The target is a globin domain-containing protein from Gammaproteobacteria.

Target sequence: MNTVALFNDSFEKCLHGRYSTFFERFYRNFEQRQPEVRRMFQGTDVQRRYDMFEESILILVDYSANGTASENLERLATLHTSKGATPEMFDEWMDALIQTLREVDPQFDDNAEFAWRDILSTGLEYLKNSARVAIQKSS

Starting minibinder sequence: MDIIFDLLKDYIRKNAPENADKYIKILDNGEVKTPEDLEKFLDEVSKDIENSDKFEIHKYVVKHLFKRVAERQ

Folding the sequences together gives this model.
């Protein structure tokens, strides 16, 4: 199984040329799973939310490829902990992403899901760990 | 554009250290303006990268986002 090739093919199919449709479904799915997300993005315009989603994907892919945290990943972690993000919210972010990929691509299968999770999970674990540490320090 | 080049420069420093200054200068001088410029640049950087499989996914996402930013202009 070539997870890089599976991820790239799925990313192009689902996000190239149809980005606004994908994002709208993703945001709806994420809010249904975590209603607090609506409050966290209150006042953020739609284009900035698209940009933040794209930037988050790039930052996570970079961590998977690099193996060390970038300054951008550290800033992303700080931003989310400052807004009260929990480890559960990052898990629900990933689950909402997979749900959306399955909805927009009828051929999305378990191999594609494995590729997305494999590539993004190390960066998500970094973010979840930062949230755990922030909670411990504030208590 | 800023985050794309920030992440590329960081990746290059960590994974192609011998030639990093050359590549970073190319980015800082604004010599990469079009998707074609980026493709050629990434092909050159790839010659110095130790783990090409990991860089392939990085390159793909970077090229996608760069193209979208360029199309907005």
């Amino acid at each position: 199984m070539n997870t890089v090739a599976l991820f790239n093919d799925s990313f192009e199919k689902c996000l190239h040329g149809r980005y606004s449709t994908f994002f709208e479904r993703f945001y709806r799915n994420f809010e249904q799973r975590q209603p607090e997300v609506r409050r966290m993005f209150q006042g953020t315009d739609v284009q900035r939310r698209y940009d933040m989603f794209e930037e988050s994907i790039l930052i996570l892919v970079d961590y998977s490829a690099n193996g060390t945290a970038s300054e951008n990943l550290e800033r992303l972690a700080t931003l989310h902990t400052s807004k009260g993000a929990t480890p559960e919210m990052f898990d629900e972010w990933m689950d909402a992403l997979i749900q959306t990929l399955r909805e927009v691509d009828p051929q999305f299968d378990d191999n594609a899901e494995f590729a997305w999770r494999d590539i993004l999970s190390t960066g998500l674990e970094y973010l979840k760990n930062s949230a755990r540490v922030a909670i411990q320090k504030s208590s | 554009m800023d985050i794309i080049f920030d992440l590329l420069k960081d990746y290059i420093r960590k994974n192609a250290p011998e030639n990093a200054d050359k590549y970073i200068k190319i980015l800082d001088n604004g010599e990469v303006k079009t998707p074609e410029d980026l493709e050629k640049f990434l092909d050159e950087v790839s010659k110095d990268i130790e783990n090409s499989d990991k860089f392939e996914i990085h390159k793909y996402v970077v090229k996608h986002l760069f193209k979208r930013v360029a199309e907005r202009q």

All structures and binding outcomes described here come from computed models of the target with its binder, and none has been measured.

## Mutant 1: L7M+E56K+R68I

In the binder's first helix, Leu7 rests against target Leu58, Ile59, Asp62 and Asn72. In its fourth helix, Glu56 grazes target Val4 and Asn8, while Arg68 touches target Tyr19 and forms a salt bridge with Glu54. With the three changes, predicted affinity decreases sharply, and the starting design remains the parent sequence. No reliable complex emerges. Isoleucine cannot keep the salt bridge, but the cost cannot be assigned to one change.

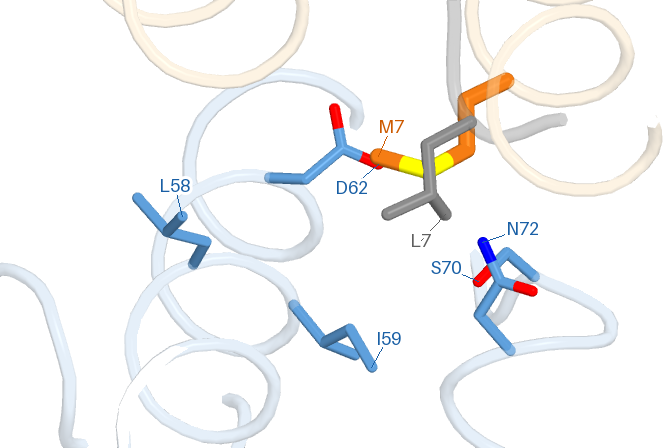
L7M is shown beside target Leu58, Ile59, Asp62 and Asn72, with the old side chain gray, the new one orange and target residues blue. Here and below, any dashes link polar atoms that lie close in one sampled model; only those that persist from model to model count as bonds in the text.

## Mutant 2: Y11F+N15F+H64R

On the first helix, binder Tyr11 lies against target Ala65 and Asn66, and binder Asn15 hydrogen-bonds to that same asparagine. Binder His64, on the fourth, contacts target Phe11. The combination is predicted to diminish binding and is dropped. The binder's placement becomes uncertain. Both phenylalanines remove polar groups near target Asn66, and arginine brings charge toward an aromatic ring; any of these might contribute.

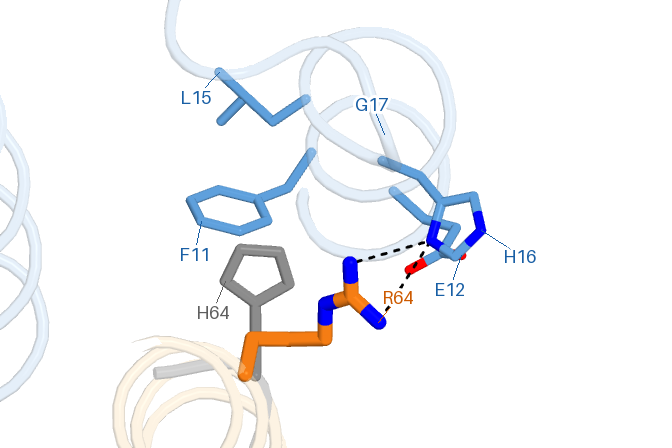
H64R is shown with target Phe11, Glu12, Leu15 and His16.

## Mutant 3: Y11D

Here binder Tyr11, whose ring covers target Ala65 and Asn66, is changed alone. The modelled interface deteriorates, so tyrosine stays. Without a dependable model, the reason must be inferred: aspartate offers much less surface and places a negative charge near target Asp62.

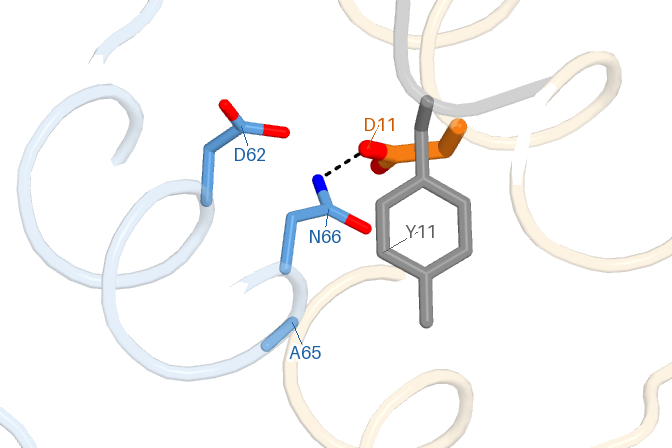
Y11D is shown with target Asp62, Ala65 and Asn66.

## Mutant 4: D10N

Binder Asp10, in the first helix, sits close to the like charge of target Asp62. Replacing it with a neutral amide is predicted to be harmless, though without benefit, and the parent sequence stands. Asn10 only brushes target Ser70, while binder Lys14 gains contact with target Asn66, including a backbone hydrogen bond. The apparent repulsion probably costs little.

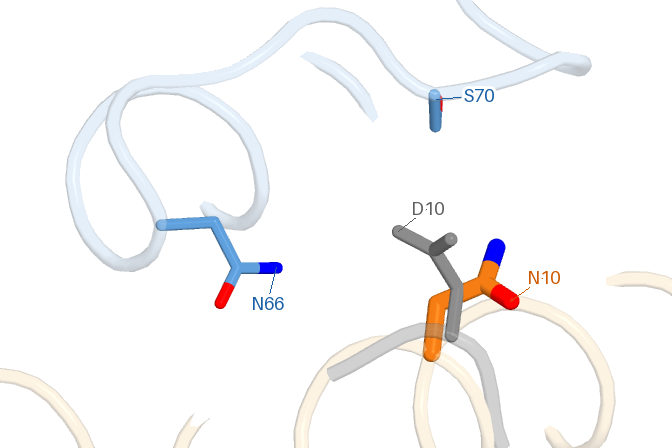
D10N is shown with target Asn66 and Ser70.

## Mutant 5: I3V+V61Y+R72Y

Binder Ile3 meets target Glu55, Ile59 and Asn72. On the fourth helix, binder Val61 nestles among target Phe11, Leu58 and Val61, and binder Arg72 pairs with target Asp51. The predicted effect is negative, and none of the changes is kept. The model cannot settle on a binding mode. Tyrosine may crowd valine's hydrophobic site, although a shorter side chain at position 3 and the lost charge at 72 are also plausible causes.

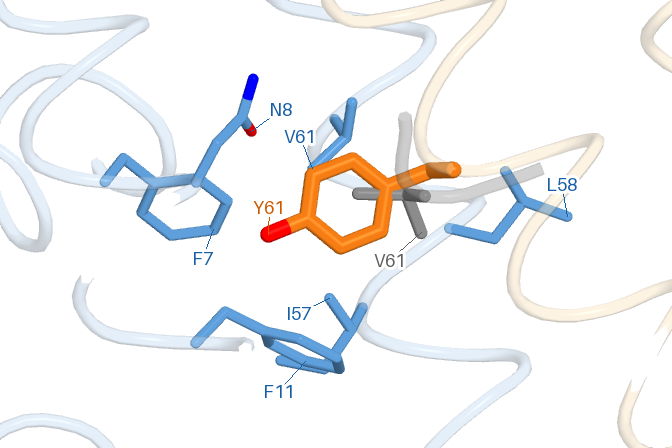
V61Y is shown with target Phe7, Phe11, Leu58 and Val61.

## Mutant 6: E56S

Binder Glu56 has only marginal contact with target Val4 and Asn8. With serine in its place, predicted affinity increases, and this mutant becomes the parent sequence. Ser56 touches the same residues just as lightly, so the contacts do not explain the gain.

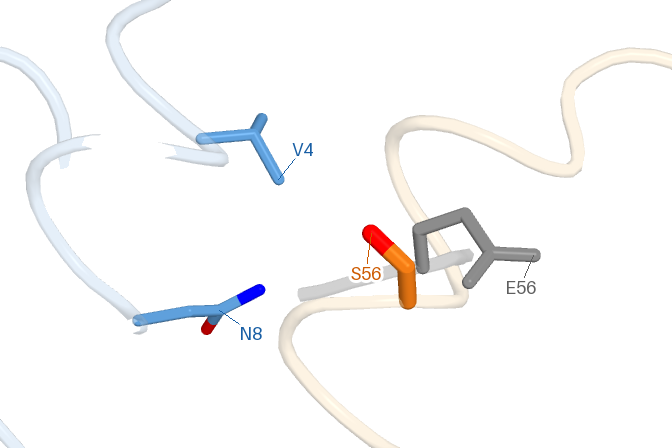
E56S is shown with target Val4 and Asn8.

## Mutant 7: K14E

From the first helix, binder Lys14 donates a hydrogen bond to Thr68 in a target loop. Reversing its charge is predicted to be harmful, and lysine is retained. No trustworthy arrangement of the chains is found. Glutamate is shorter and cannot act as a donor, which probably suits this loop poorly.

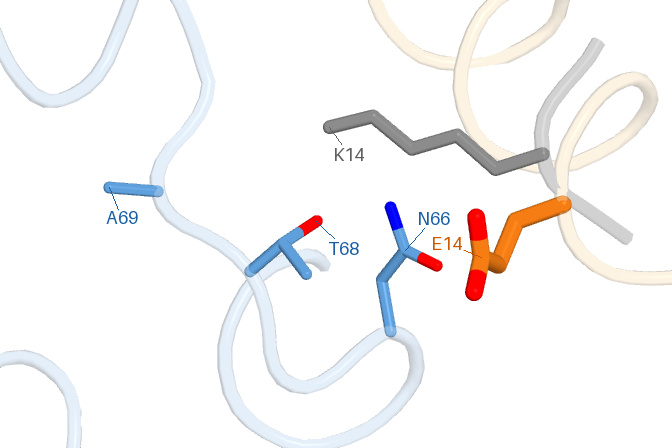
K14E is shown with target Asn66, Thr68 and Ala69.

## Mutant 8: N15R+H58N+Y60H

Binder Asn15 hydrogen-bonds to target Asn66. On the fourth helix, binder His58 touches and hydrogen-bonds to target Asp62, and binder Tyr60 lies over target Asn8 and Glu12. The modelled interface deteriorates severely, leaving the parent sequence unchanged. The complex is too uncertain for its contacts to be read. Disturbing the hydrogen bonds of both helices at once may be responsible, but the changes cannot be separated.

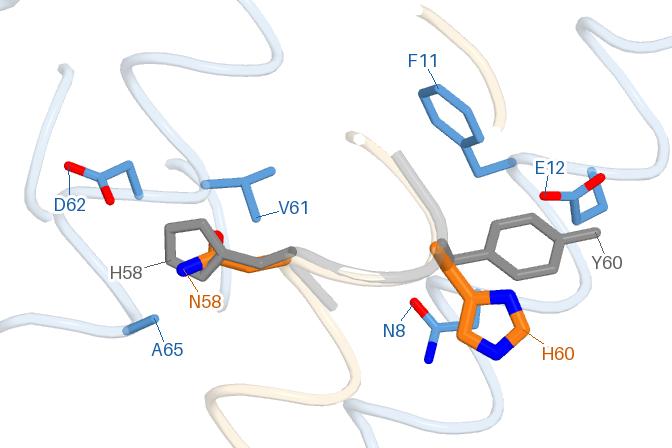
Y60H and H58N are shown with target Asn8, Phe11, Glu12 and Asp62.

## Mutant 9: H58Y+H64K+L65N

All three changes fall in the binder's fourth helix. His58 bonds to target Asp62; His64 touches target Phe11 and Leu15 and hydrogen-bonds to Glu54; Leu65 lies against target Glu54 and Leu58. Predicted affinity decreases, and the set is discarded.

Binder Tyr58 keeps the hydrogen bond and reaches target Ala65. However, binder Lys64 trades the old contacts for a salt bridge with target Glu12, binder Asn65 no longer reaches target Leu58, and binder Val61 loses target Phe11. The loss of hydrophobic contact may outweigh the new charge pairing.

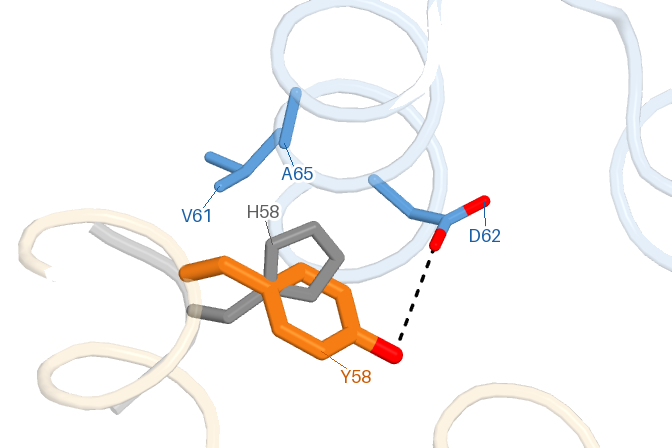
H58Y is shown with target Val61, Asp62 and Ala65.

## Mutant 10: H58Y+Y60H+L65R

The binder positions involved are His58, bonded to target Asp62, Tyr60, over target Asn8 and Glu12, and Leu65, against target Glu54 and Leu58. Together the changes are predicted to boost binding, and all three enter the parent sequence.

Binder Tyr58 preserves the hydrogen bond and adds contact with target Val61. Binder His60 touches target Asn8, Phe11 and Glu12, hydrogen-bonding to the last. Binder Arg65 forms salt bridges with target Asp51, Glu54 and Glu55. Matching this acidic patch is an attractive explanation, although no change is tested alone. H58Y and Y60H each appeared in an unfavorable mutant earlier, which shows how a combination can obscure the value of its parts.

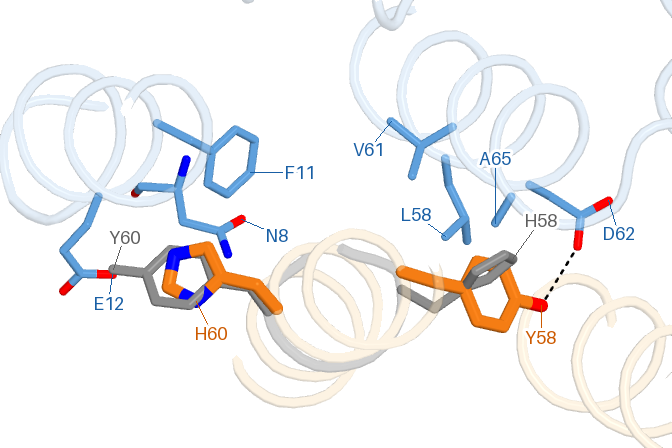
H58Y and Y60H are shown with target Asn8, Phe11, Glu12, Val61 and Asp62.

## Mutant 11: Y11F+N15F+R65L

Binder Tyr11 contacts target Ala65 and Asn66, binder Asn15 bonds to target Asn66, and binder Arg65 engages the acidic patch. The predicted effect is strongly negative, and the parent sequence is kept.

Binder Phe11 touches only target Ala65, and binder Phe15 meets target Asn66 without a hydrogen bond. Binder Leu65 returns to target Glu54 and Leu58 with no salt bridges, while binder Lys14 shifts from target Thr68 to Asn66. Lost polar interactions on both helices probably share the blame.

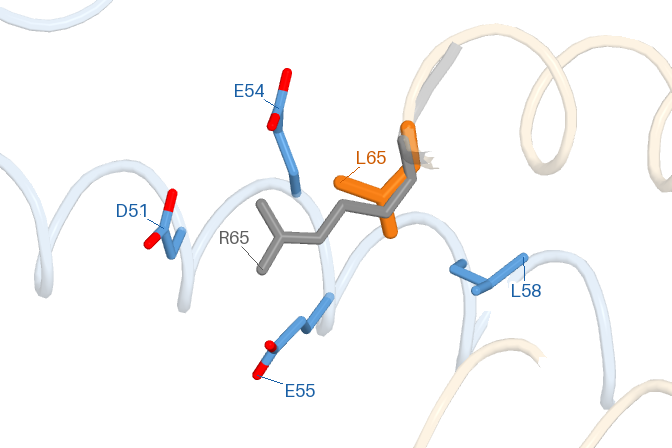
R65L is shown with target Asp51, Glu54, Glu55 and Leu58.

## Mutant 12: S56E

In the current parent sequence, binder Ser56 hydrogen-bonds to target Asn8; this change restores the original glutamate. The modelled interface improves greatly, and Glu56 is carried forward.

It now rests against target Val4. Nearby, binder Lys54 gains contact with target Ser64 and Ile119 and a hydrogen bond to the serine, although binder Ile57 loses target Val61 and binder His60 loses its bond to target Glu12. Since the opposite change was favorable earlier, the preference may depend on the new binder residues at 58, 60 and 65. The local contacts hardly account for so large a gain.

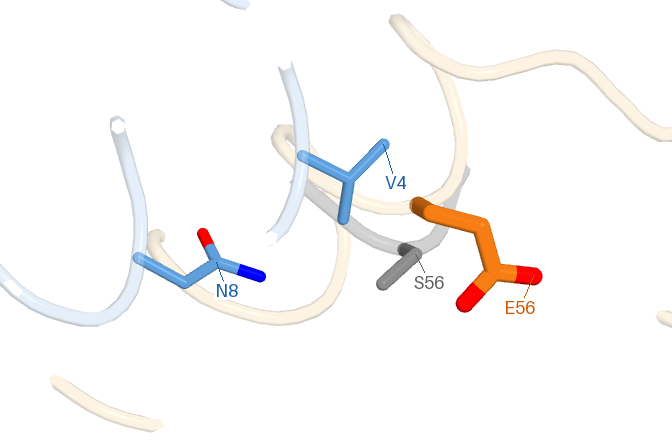
S56E is shown with target Val4 and Asn8.

## Mutant 13: K14R

Binder Lys14 now hydrogen-bonds to target Thr68 and the backbone of Ala69. Arginine conserves the charge, yet predicted affinity decreases steeply, and the change is rejected.

Binder Arg14 forms a salt bridge with target Asp62, touches Asn66 and Ser70, and bonds to the Thr68 backbone. Along the same helix, binder Ile3 loses target Ile59, Leu7 loses target Asp62, and Asp10 loses a bond to target Asn66, while other contacts appear. The bulkier group may displace the helix. Taken with K14E, this suggests that both lysine's shape and its charge matter.

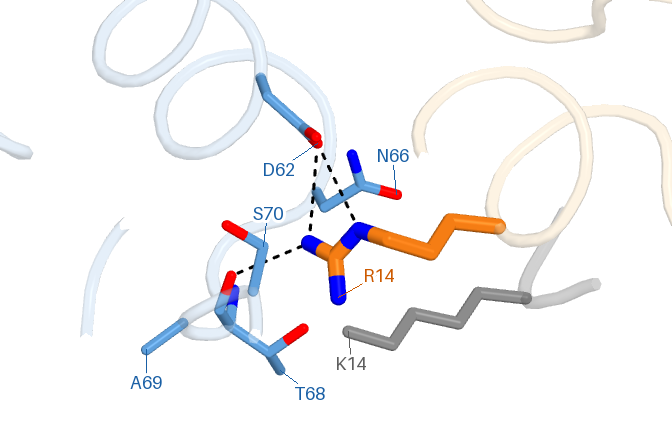
K14R is shown with target Asp62, Asn66, Thr68, Ala69 and Ser70.

## Mutant 14: Y58F

Binder Tyr58 lies across target Leu58, Val61, Asp62 and Ala65 and hydrogen-bonds to the aspartate. Removing its hydroxyl leaves predicted affinity essentially unchanged, and the parent sequence keeps tyrosine. Phe58 gives up the bond and target Ala65 but holds the other contacts, while binder His60 exchanges target Phe11 for Glu12. The ring seems to matter more than the hydroxyl.

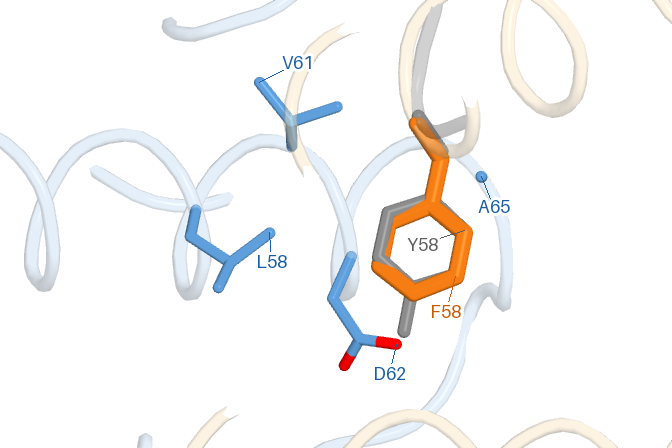
Y58F is shown with target Leu58, Val61, Asp62 and Ala65.

## Mutant 15: Y11S+K54W+Y58Q

Binder Tyr11 covers target Ala65 and Asn66, bonding to the alanine's backbone. Binder Lys54 touches target Ser64, Ala65 and Ile119, with a hydrogen bond to the serine, and binder Tyr58 spans target Leu58, Val61, Asp62 and Ala65. The mutant is predicted to diminish binding substantially and is set aside.

Binder Ser11 makes no lasting contact, and binder Gln58 reaches only target Leu58. Binder Trp54 adds target Val61 but loses the hydrogen bond. Its extra surface probably cannot compensate for the missing tyrosines, though its own effect is unresolved.

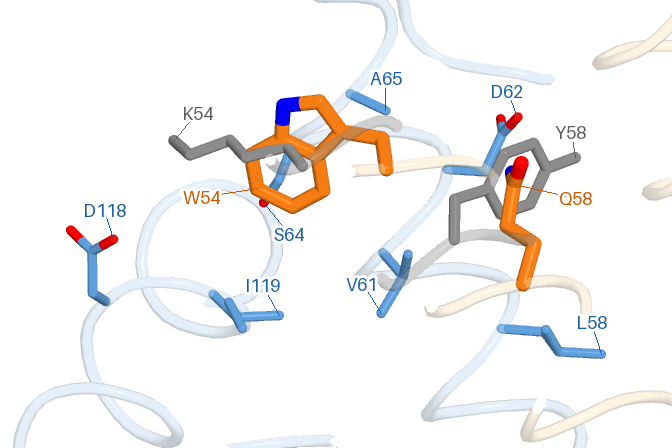
K54W and Y58Q are shown with target Leu58, Val61, Asp62, Ser64, Ala65 and Ile119.

## Mutant 16: I3N+Y11H+Y58H

Binder Ile3 sits against target Glu55, Leu58, Ile59 and Asn72, while binder Tyr11 and Tyr58 both reach target Ala65, the former also touching Asn66 and the latter Leu58, Val61 and Asp62. These changes are predicted to be very harmful, and none is adopted.

Binder Asn3 has no stable contact, binder His11 turns to hydrogen-bond with target Asp62, and binder His58 retains only target Leu58. Smaller or more polar side chains appear to leave too much of the target's nonpolar surface uncovered.

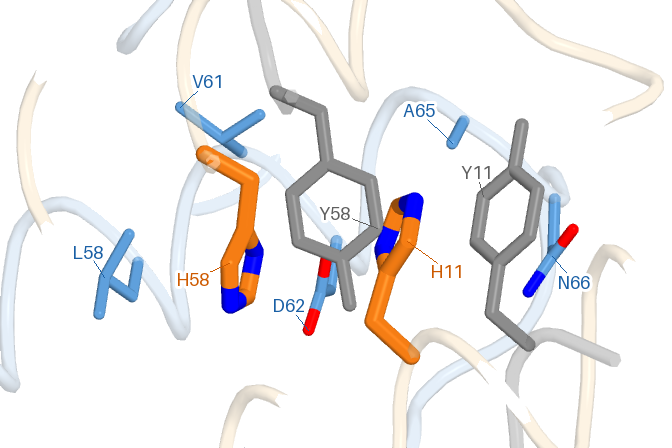
Y58H and Y11H are shown with target Leu58, Val61, Asp62, Ala65 and Asn66.

## Mutant 17: H64W

Binder His64 lies against target Phe11, Leu15 and His16. With tryptophan there, the predicted effect is neutral, so the parent sequence is unaltered. Trp64 keeps these contacts, adds target Glu54 and bonds to the backbone of target Leu15. Elsewhere, binder Arg72 gains target Gln47 and binder Val62 loses target Leu58. The site apparently has room for a larger ring without rewarding it.

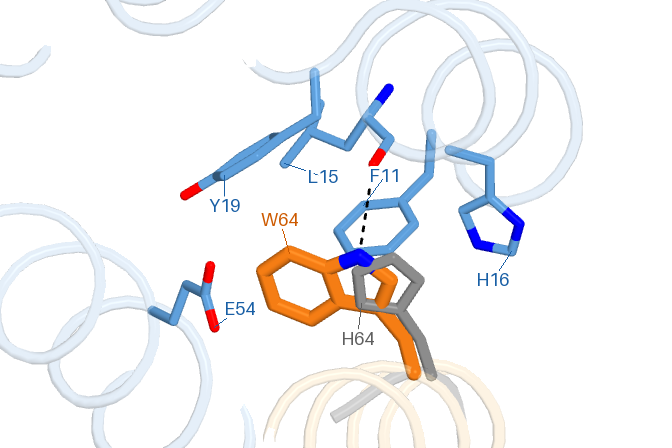
H64W is shown with target Phe11, Leu15, His16 and Glu54.

## Mutant 18: K14R+I57Y+Y58F

Binder Lys14 holds the target loop at Thr68 and Ala69, binder Ile57 fits among target Val4, Phe7 and Ile119, and binder Tyr58 covers target Leu58, Val61, Asp62 and Ala65. The modelled interface deteriorates markedly, and the changes are abandoned. No credible complex is obtained. Alone, K14R had a large predicted cost and Y58F little effect, so arginine could suffice as an explanation. Tyrosine may also crowd position 57, but this mutant cannot establish that.

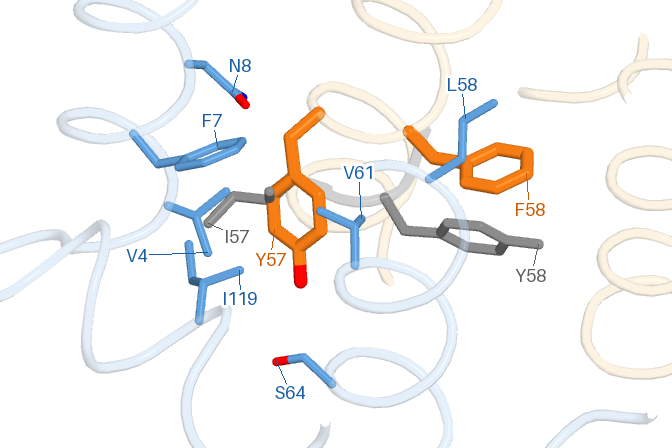
I57Y and Y58F are shown with target Val4, Phe7, Leu58, Val61 and Ile119.

## Mutant 19: D6S

Binder Asp6, in the first helix, lies just within reach of target Asn72 and Arg75. Serine makes no appreciable difference to predicted binding and is not carried forward. It does hydrogen-bond to target Asn72, but a bond at the rim probably gains little over one to water.

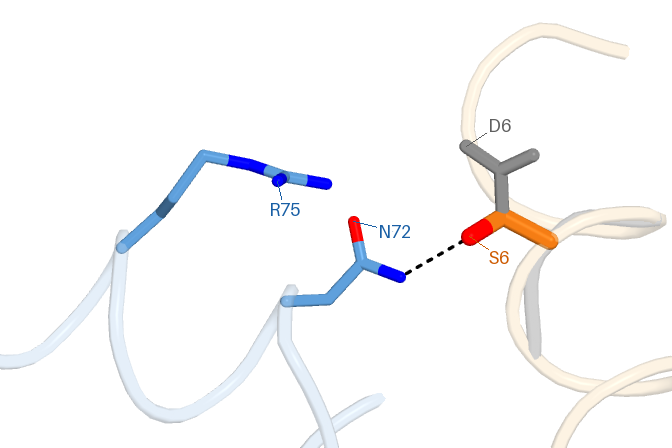
D6S is shown with target Asn72 and Arg75.

## What the predictions favor

The best design is mutant 12, whose predicted affinity is far higher than that of the start and whose interface is modelled with confidence. Because position 56 returned to glutamate, its net changes are H58Y+Y60H+L65R.

Final sequence: MDIIFDLLKDYIRKNAPENADKYIKILDNGEVKTPEDLEKFLDEVSKDIENSDKFEIYKHVVKHRFKRVAERQ

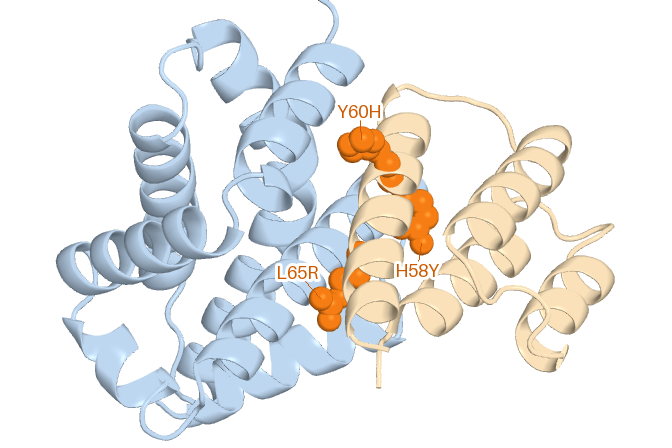
The final complex is shown with the target pale blue, the binder pale orange and the side chains that differ from the start as orange spheres.

The predictions favor a hydrophobic center with polar interactions around it. Binder Ile3 and Leu7 cover target Leu58 and Ile59, while binder Ile57 and Val61 occupy the surface around target Phe7. Compact aliphatic side chains appear to suit these sites, although they were changed only in combinations.

Rings are favored around this center. The binder does best with tyrosine at 11, and with tyrosine or phenylalanine at 58. Histidine at 60 and histidine or tryptophan at 64 lie against target Phe11.

On one side, binder Arg65, Arg68 and Arg72 complement target Asp51, Glu54 and Glu55. On the other, binder Lys14, Asn15 and Lys54 supply hydrogen bonds to the target stretch from Ser64 to Ala69. Glutamate is preferred at binder position 56 in the final context, while positions 6 and 10 tolerate the small neutral residues tried.

The models argue against glutamate or arginine at binder position 14 and aspartate at 11. They also disfavor combinations that remove the arginines or put smaller, polar side chains at 3, 11 and 58. An added hydrogen bond or salt bridge is not enough to raise predicted affinity, particularly when it comes at the expense of existing packing.